Interviewer: What surface of the target does this binder cover?

Designer: The target is a bacterial 4-diphosphocytidyl-2C-methyl-D-erythritol synthase. The binder lies across a patch of loops and neighbouring helices, where hydrophobic side chains sit among aspartates and arginines. The structures and binding effects described here may be plausible, but all are computed and none is measured.

Interviewer: The target sequence is: MAGVLLAAGSGSRFGTPKALVEFAGERLVDRGVRLLRDGGCDPVIVVLGAADADVPGALTVHNPGWATGMGSSLRAGLDAVPESAQAVVIALVDQPLVTAEAVRRLAAAFAAGAAVAVATYRGAPRNPVLIARPHFAEVARMATGDVGARPFLRAHPDLVTGVPCDDVGDPADIDVPEDLRSLGGR

The starting design, a 68-residue minibinder, is: MESRLARQRRLLAEYLGSPEAADRFLEAFRADVEHDAGHVHPGDPEGQREYEEAANSFLDAFLDRVSQ

This is the structural model for those sequences.
């Protein structure tokens, strides 16, 4: 299965693109690539937008439409998934409490026959999300504005397997520089 | 005086609704952080400790927010 890391955001509250924001001496984009790789994804595709950066160990895709929202970045990422990959795991660059175990649980659900698997946290579907290849096109069509796969998940509850992950992570994102200063960041 | 780990476990148990879920969270969190610290700072114990401290500080800040 391939991995797609959505890393296109401008990071306006940080004064730098979120992909390049550092967490404990490591860029968020590099952490996100390692997360997907350790979860069993190969290749890992990084969708950039505001950032212009080299990302070792990943296939980078630049989304010139990044300012229109997450939907265009998700479409760009899905388009770059190799035809040999039968599924994709989608993760966000700014969720440092999401762990590789969540990715592994989605992969296990796919191996057991799930068409779409979503990490749930306290019952709420969040990220990461696994999508089997037959559904890539419809997910891409439904991804609009600043929403990603959620329109598809809402439209096809019969295809979606909720995978509890609240005991191995949380989808809390990094919103402001204070989150990093309390973590010993610059 | 409550240790950092004891506080993390208590607040996670409130947030997740069970002490067992809190224990699994902390086990997974520590395993991930130790693995990542070794990857980011290979052969550098001081850098690894700084990475671990940064990760624990982020978890503490998250727990402060959700416990309010």
């Amino acid at each position: 299965m391939a991995g797609v890391l959505l890393a296109a955001g401008s990071g306006s509250r940080f004064g730098t693109p979120k992909a390049l924001v550092e967490f404990a001496g490591e860029r968020l984009v590099d952490r996100g690539v390692r997360l997907l790789r350790d979860g069993g994804c190969d290749p890992v595709i990084v969708v950039l937008g505001a950032a212009d950066a080299d990302v070792p160990g990943a296939l980078t895709v630049h989304n010139p439409g990044w300012a229109t929202g997450m939907g265009s970045s998700l479409r760009a990422g899905l388009d770059a998934v190799p035809e040999s990959a039968q599924a994709v795991v989608i993760a966000l660059v700014d969720q440092p409490l999401v762990t590789a175990e969540a990715v592994r649980r989605l992969a296990a659900a796919f191996a057991a026959g799930a068409a779409v698997a979503v990490a749930t946290y306290r019952g709420a579907p969040r990220n990461p999300v696994l999508i089997a290849r037959p559904h890539f096109a419809e997910v891409a069509r439904m991804a609009t504005g600043d929403v990603g796969a959620r329109p598809f998940l809402r439209a096809h509850p019969d295809l979606v397997t909720g995978v509890p992950c609240d005991d191995v992570g949380d989808p809390a994102d990094i919103d402001v520089p204070e989150d990093l200063r309390s973590l010993g960041g610059r | 005086m409550e240790s950092r780990l004891a506080r993390q476990r208590r607040l996670l148990a409130e947030y997740l609704g069970s002490p067992e879920a809190a224990d699994r969270f902390l086990e997974a969190f520590r395993a991930d952080v130790e693995h990542d610290a070794g990857h980011v700072h290979p052969g550098d114990p001081e850098g690894q400790r700084e990475y671990e401290e940064a990760a624990n500080s982020f978890l503490d800040a998250f727990l402060d927010r959700v416990s309010q």

Each trial alters the running best, initially this design. What does L16->Y do?

Designer: L16, in the binder's first helix, rests against target D166. With tyrosine, the design is expected to be a weaker binder, so leucine stays. The variant has no reliable predicted placement, though the ring may be too bulky beside this loop.

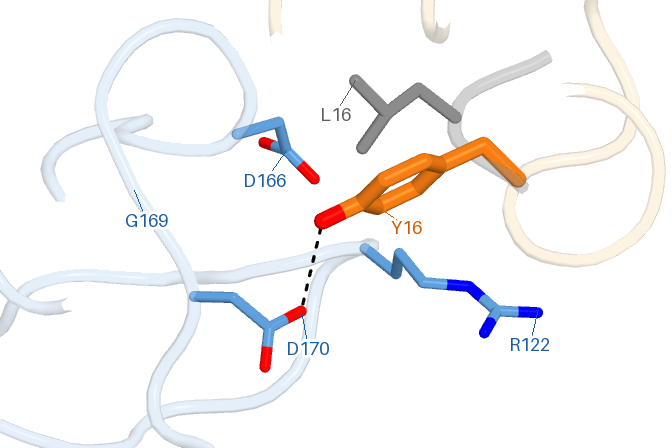
L16->Y near target R122, D166 and D170, with the old side chain gray, the new one orange and target residues blue. Throughout, dashed lines are the polar contacts of just the one model drawn; the text follows the consensus of the predictions, so the two can differ.

Interviewer: What about S57->H, in the third helix?

Designer: S57 hydrogen-bonds to the backbone of target S182 and touches target L183. A stronger binder is expected, and this becomes the running best. Histidine lies against S182 without the hydrogen bond, so the contacts don't readily explain the gain.

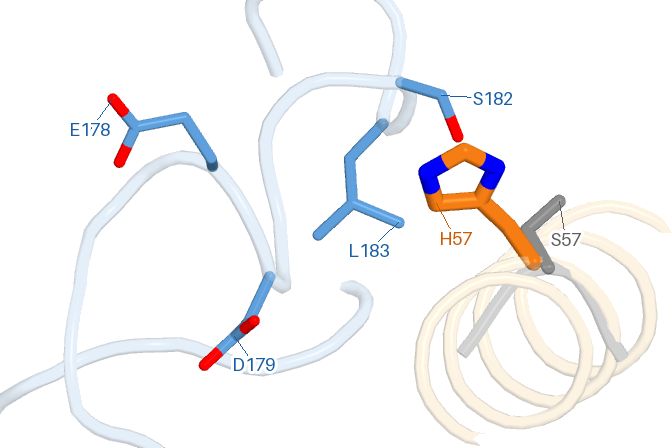
S57->H beside target E178, D179, S182 and L183.

Interviewer: And Y15->M, in the first helix?

Designer: Y15 leans on target R122 and hydrogen-bonds to both it and target D170. Methionine is expected to make a far weaker binder, and Y15 stays. The new contacts are uncertain, but losing the ring and its hydroxyl probably removes a link between two target loops.

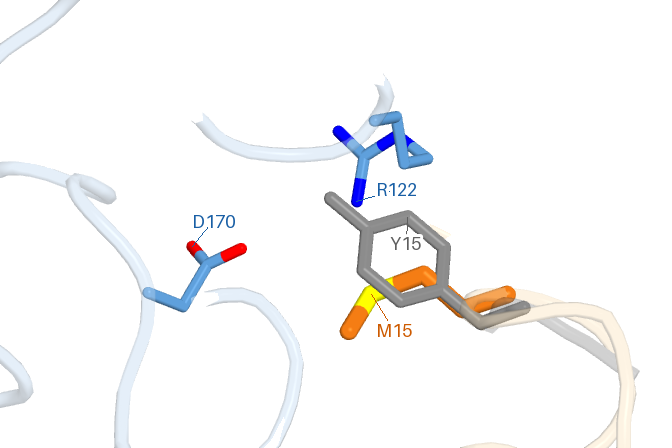
Y15->M with target R122 and D170.

Interviewer: How does R24->L fare?

Designer: Binder R24, in the second helix, forms a salt bridge with target D167. The variant is expected to be a weaker binder and is dropped. Its position on the target is unclear, but leucine cannot pair with a carboxylate, which is the likely cost.

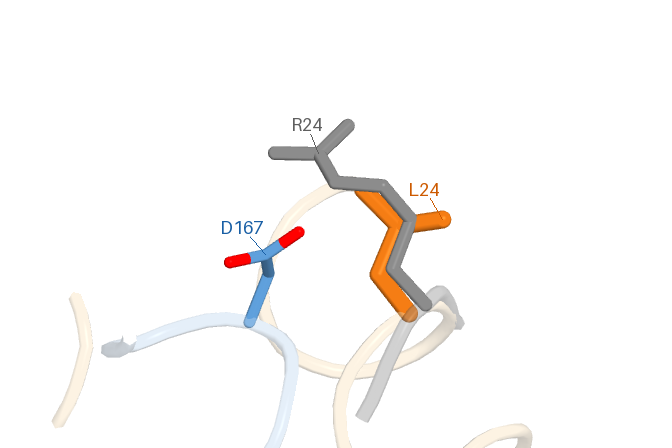
R24->L beside target D167.

Interviewer: What happens with E50->R + A54->E + F62->W?

Designer: All sit in the third helix. E50 has no lasting target contact, A54 touches target A24 and L183, and F62 lies against target L97, D170 and A172. Predicted binding is about the same, so the running best stands. R50 stays unengaged, while E54 and W62 keep the packing and add hydrogen bonds to the A24 backbone and D170, respectively. However, binder Y15 loses its bond to D170 and binder Y51 its contact with target F23, so gains and losses may cancel.

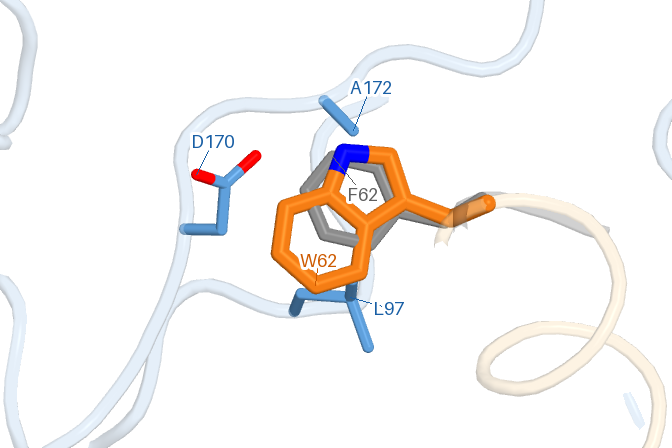
F62->W among target L97, D170 and A172.

Interviewer: And D36->N, in the second helix?

Designer: D36 forms salt bridges with target R31 and R34 and lies near target D38. This design is expected to be a far stronger binder and becomes the running best. Asparagine still lies against R34 and hydrogen-bonds to it, while binder Y51 loses contact with target F23. Relief of repulsion from D38 probably outweighs the lost salt bridges: a charge has to suit all its neighbours.

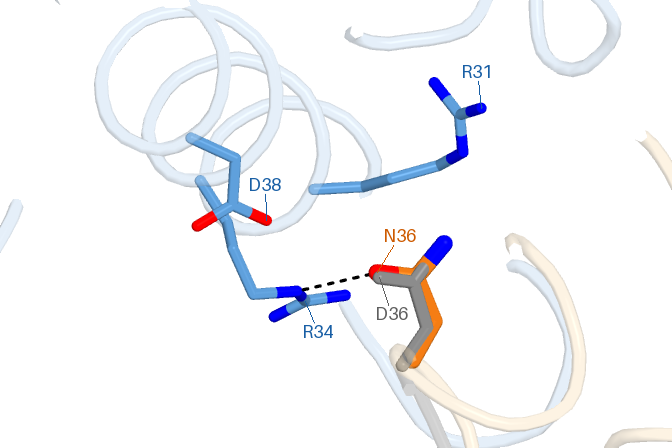
D36->N with target R31, R34 and D38.

Interviewer: What does L16->F do?

Designer: L16 still touches target D166. A much weaker binder is expected, so the change is discarded. Phenylalanine only grazes target R122 and D166. Target D167 also loses its salt bridge to binder R24, and its backbone hydrogen bond and packing with binder F25. The ring seems to disturb the fit along this whole loop.

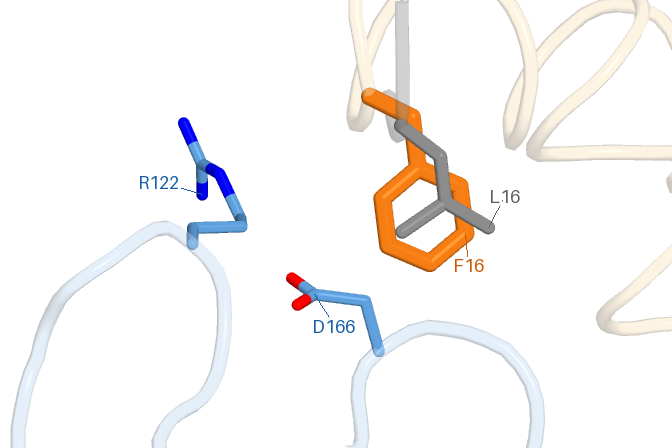
L16->F near target R122 and D166.

Interviewer: How about E53->W, in the third helix?

Designer: E53 only brushes target S182. With tryptophan, the design is expected to be a far weaker binder, and E53 stays. The ring reaches target L183 and R186, so the contacts don't account for the loss. Touching more of the target need not help.

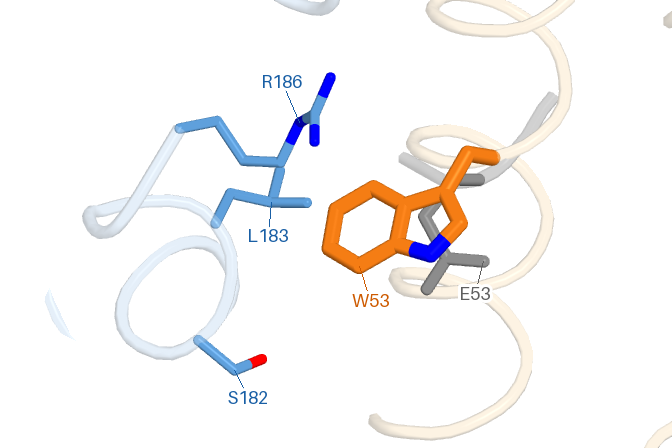
E53->W beside target S182, L183 and R186.

Interviewer: And F58->R?

Designer: F58, also in the third helix, sits among target F23, P96, L97, I174 and D179. The expectation is a much weaker binder, so phenylalanine is kept. No dependable arrangement of the complex emerges, but burying a charge in this mostly hydrophobic pocket is probably costly.

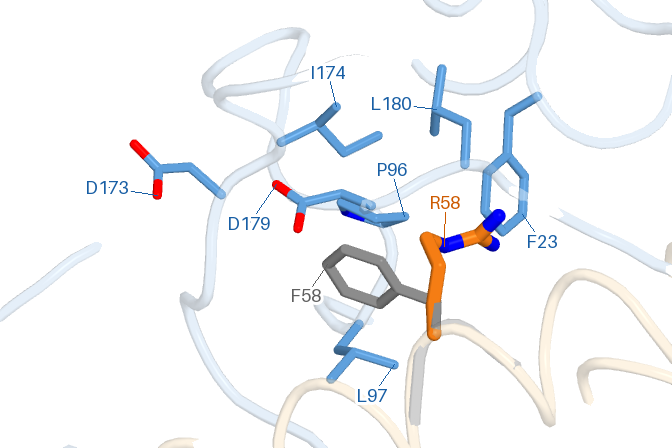
F58->R laid onto the earlier design's pose, among target F23, P96, L97 and I174.

Interviewer: What comes of L16->S?

Designer: It replaces the leucine resting on target D166. The variant is expected to be a far weaker binder and is set aside. Serine makes no persistent contact, and binder F25 shifts its packing from target D167 to D170. Together with the aromatic substitutions, this suggests that leucine's size and shape both matter.

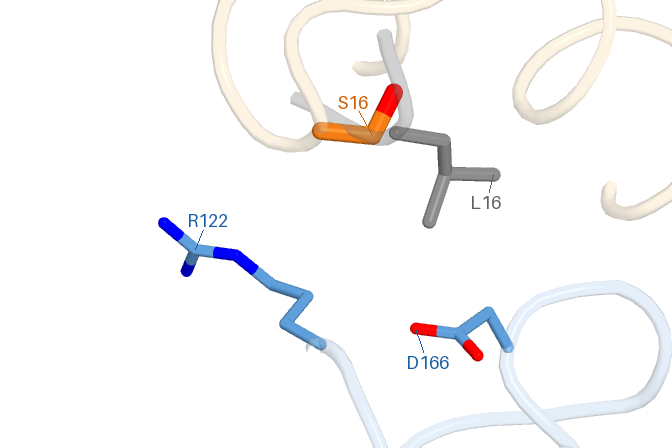
L16->S near target R122 and D166.

Interviewer: And H39->Y, in the second helix?

Designer: H39 lies against target R34. Tyrosine is expected to give a weaker binder, so histidine remains. The new ring still touches R34, and binder H57 gains a hydrogen bond to the backbone of target E178. But binder D32 loses a salt bridge with target R31, which may explain the decline.

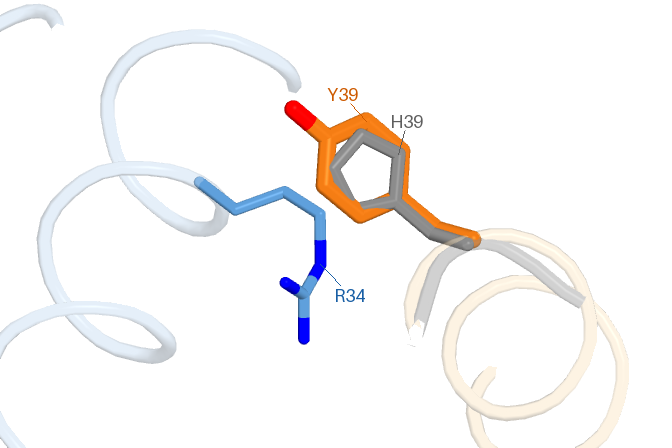
H39->Y beside target R34.

Interviewer: What about Y51->T?

Designer: Y51, in the third helix, covers target A24. A far weaker binder is expected, and tyrosine stays. The variant cannot be placed with confidence; perhaps the short, branched threonine fails to reach the loop that the ring covers.

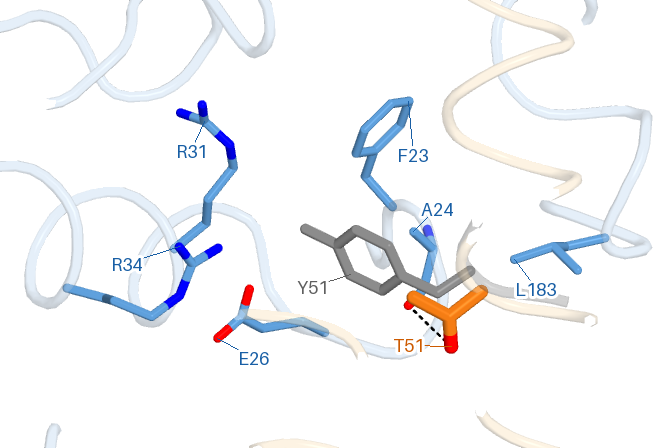
Y51->T near target F23, A24 and E26.

Interviewer: How does E53->H compare?

Designer: E53 has just its glancing contact with target S182. The design is expected to be about as strong a binder as the running best, which stands. Histidine finds no regular partner, so swapping one largely unengaged side chain for another probably matters little.

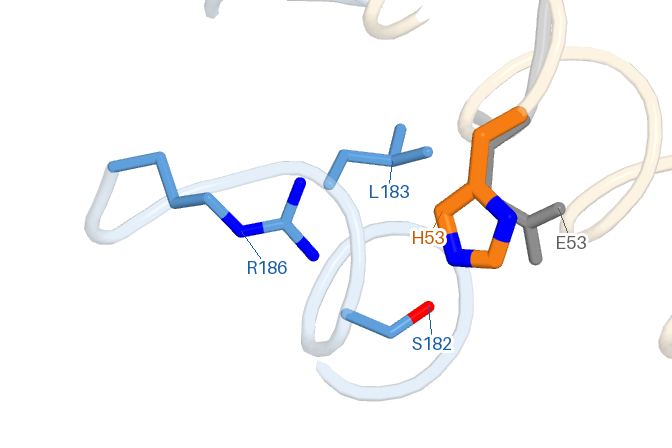
E53->H with target S182, L183 and R186.

Interviewer: What of E53->D + F58->Q + L59->F?

Designer: E53 skims target S182, F58 fills the pocket around target F23, P96, L97 and I174, and L59 hardly reaches L97. Together the changes are expected to make a much weaker binder, and none is kept. D53 is unengaged and F59 meets L97. Q58 hydrogen-bonds to the backbone of target A24 but retains only F23 from the pocket. Binder Y15 and F25 gain packing with target D170, while binder L16, V40 and R65 lose their respective contacts with target D166, E26 and D179. Removing the ring at 58 is a plausible cause, though this trial doesn't isolate it.

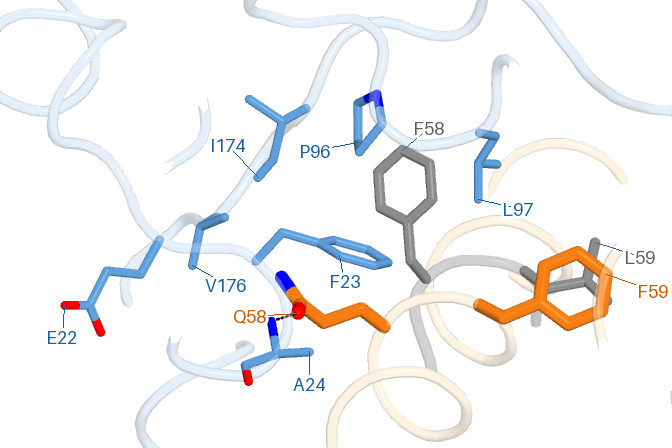
F58->Q + L59->F among target F23, A24, P96, L97 and I174.

Interviewer: And A54->Q?

Designer: A54 touches target A24. Expected binding is essentially unchanged, so alanine stays. Glutamine keeps that contact and hydrogen-bonds to the A24 backbone. Binder H57 gains a bond to the backbone of target E178, while binder F25 loses packing with target D167. The added hydrogen bonds may do little more than replace bonds to water.

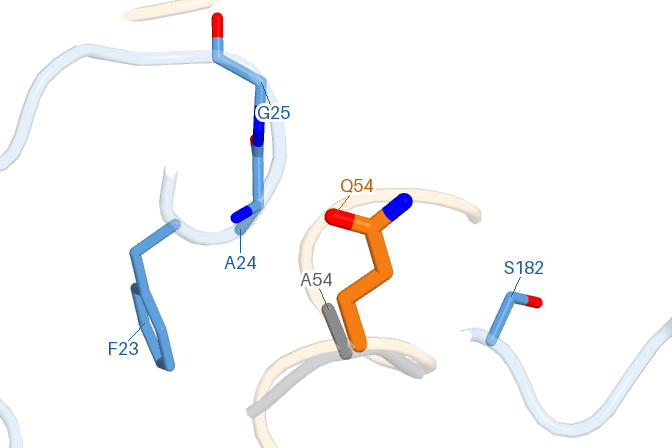
A54->Q beside target F23, A24 and G25.

Interviewer: What happens with H35->S + H57->D + F58->Y?

Designer: H35, in the second helix, hydrogen-bonds to target D38. H57 touches target R181 and bonds to its backbone, and F58 occupies the hydrophobic pocket. The combination is expected to be a stronger binder, and all three changes join the running best. S35 keeps the D38 bond, D57 only grazes target S182 and G184, and Y58 keeps the pocket contacts while adding target L183. Binder F25 gains contact with target D170, and binder A28 with target T99. Binder D32 trades its salt bridge with target R31 for a bond to the backbone of target A100. The binder may settle more snugly, but no single change can take the credit.

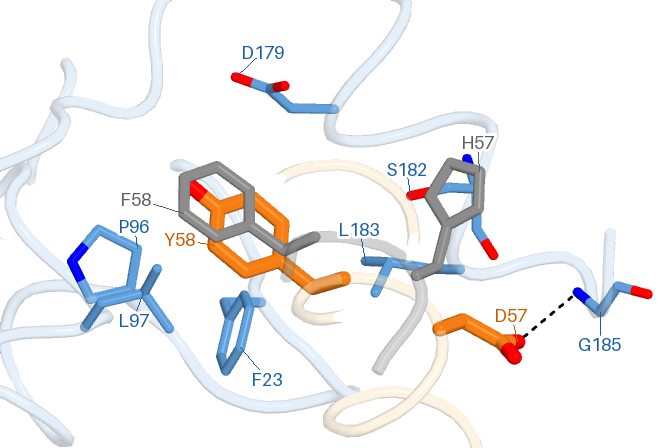
H57->D + F58->Y with target F23, P96, L97, S182 and L183.

Interviewer: And N36->D + H39->Y + D57->A?

Designer: N36 and H39 both lie against target R34, N36 with a hydrogen bond, while D57 brushes target S182 and G184. A far weaker binder is expected, so the running best holds. The new contacts cannot be assigned reliably. Earlier trials disfavor both D36 and Y39, so renewed repulsion from target D38 may contribute; alanine's share is unknown.

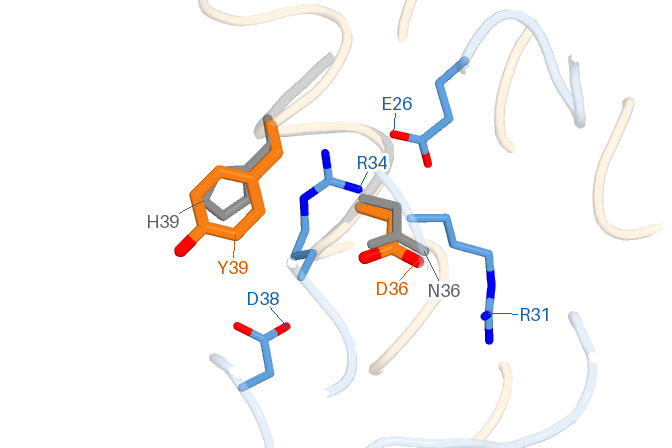
N36->D + H39->Y laid onto the earlier design's pose, near target R31, R34 and D38.

Interviewer: What does Y58->E do?

Designer: Y58 contacts target F23, P96, L97, I174, D179 and L183. With glutamate, the design is expected to be a weaker binder, and tyrosine stays. E58 touches only F23, and binder R65 loses its salt bridge with D179. A carboxylate probably suits neither the hydrophobic pocket nor its acidic rim.

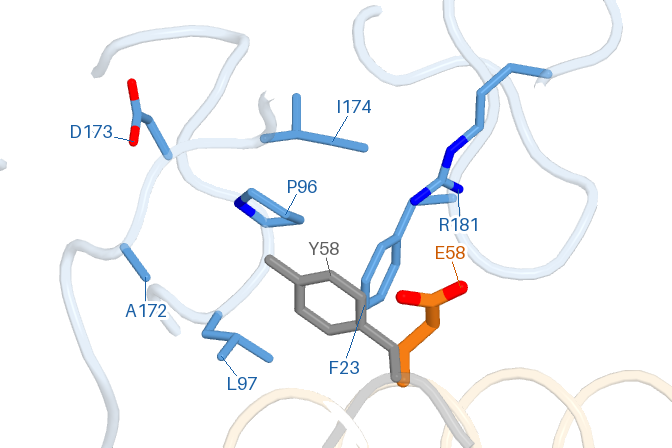
Y58->E among target F23, P96, L97 and I174.

Interviewer: Which design is best overall?

Designer: The one carrying H35->S + D36->N + S57->D + F58->Y relative to the start. It is expected to be a far stronger binder than the starting design, and its interface is predicted with confidence.

Its sequence is: MESRLARQRRLLAEYLGSPEAADRFLEAFRADVESNAGHVHPGDPEGQREYEEAANDYLDAFLDRVSQ

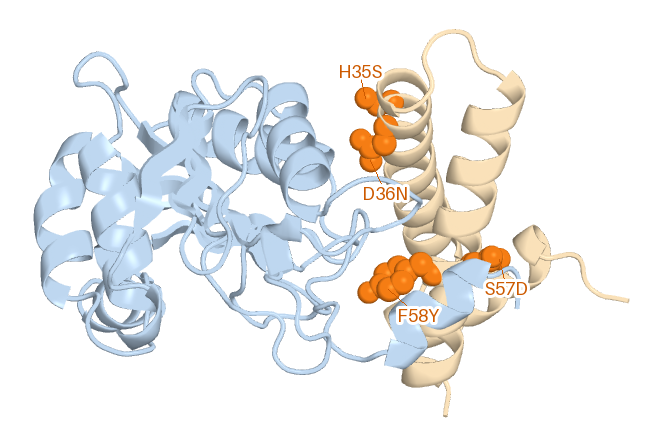
The whole final complex, with the target pale blue, the binder pale orange and side chains that differ from the start as orange spheres.

Interviewer: So what does this target want from a binder?

Designer: The predictions favor an aromatic ring at binder position 58, phenylalanine or tyrosine, in the pocket of target F23, P96, L97 and I174, with binder F29 and F62 also covering L97. Along the target's acidic loop, they favor binder Y15 linking R122 and D170, binder L16 against D166, and binder R24 paired with D167, which also bonds to the backbone of binder F25. Near target R34 and D38, they prefer neutral asparagine at binder position 36 and histidine at 39. Over target A24, they favor tyrosine at position 51.

They disfavor a charge at 58, aspartate at 36, an aromatic ring or serine at 16, and tryptophan at 53. Histidine at 53 and glutamine at 54 are tolerated without predicted gain. Across this surface, matching shape and local charge appears to count for more than adding contacts.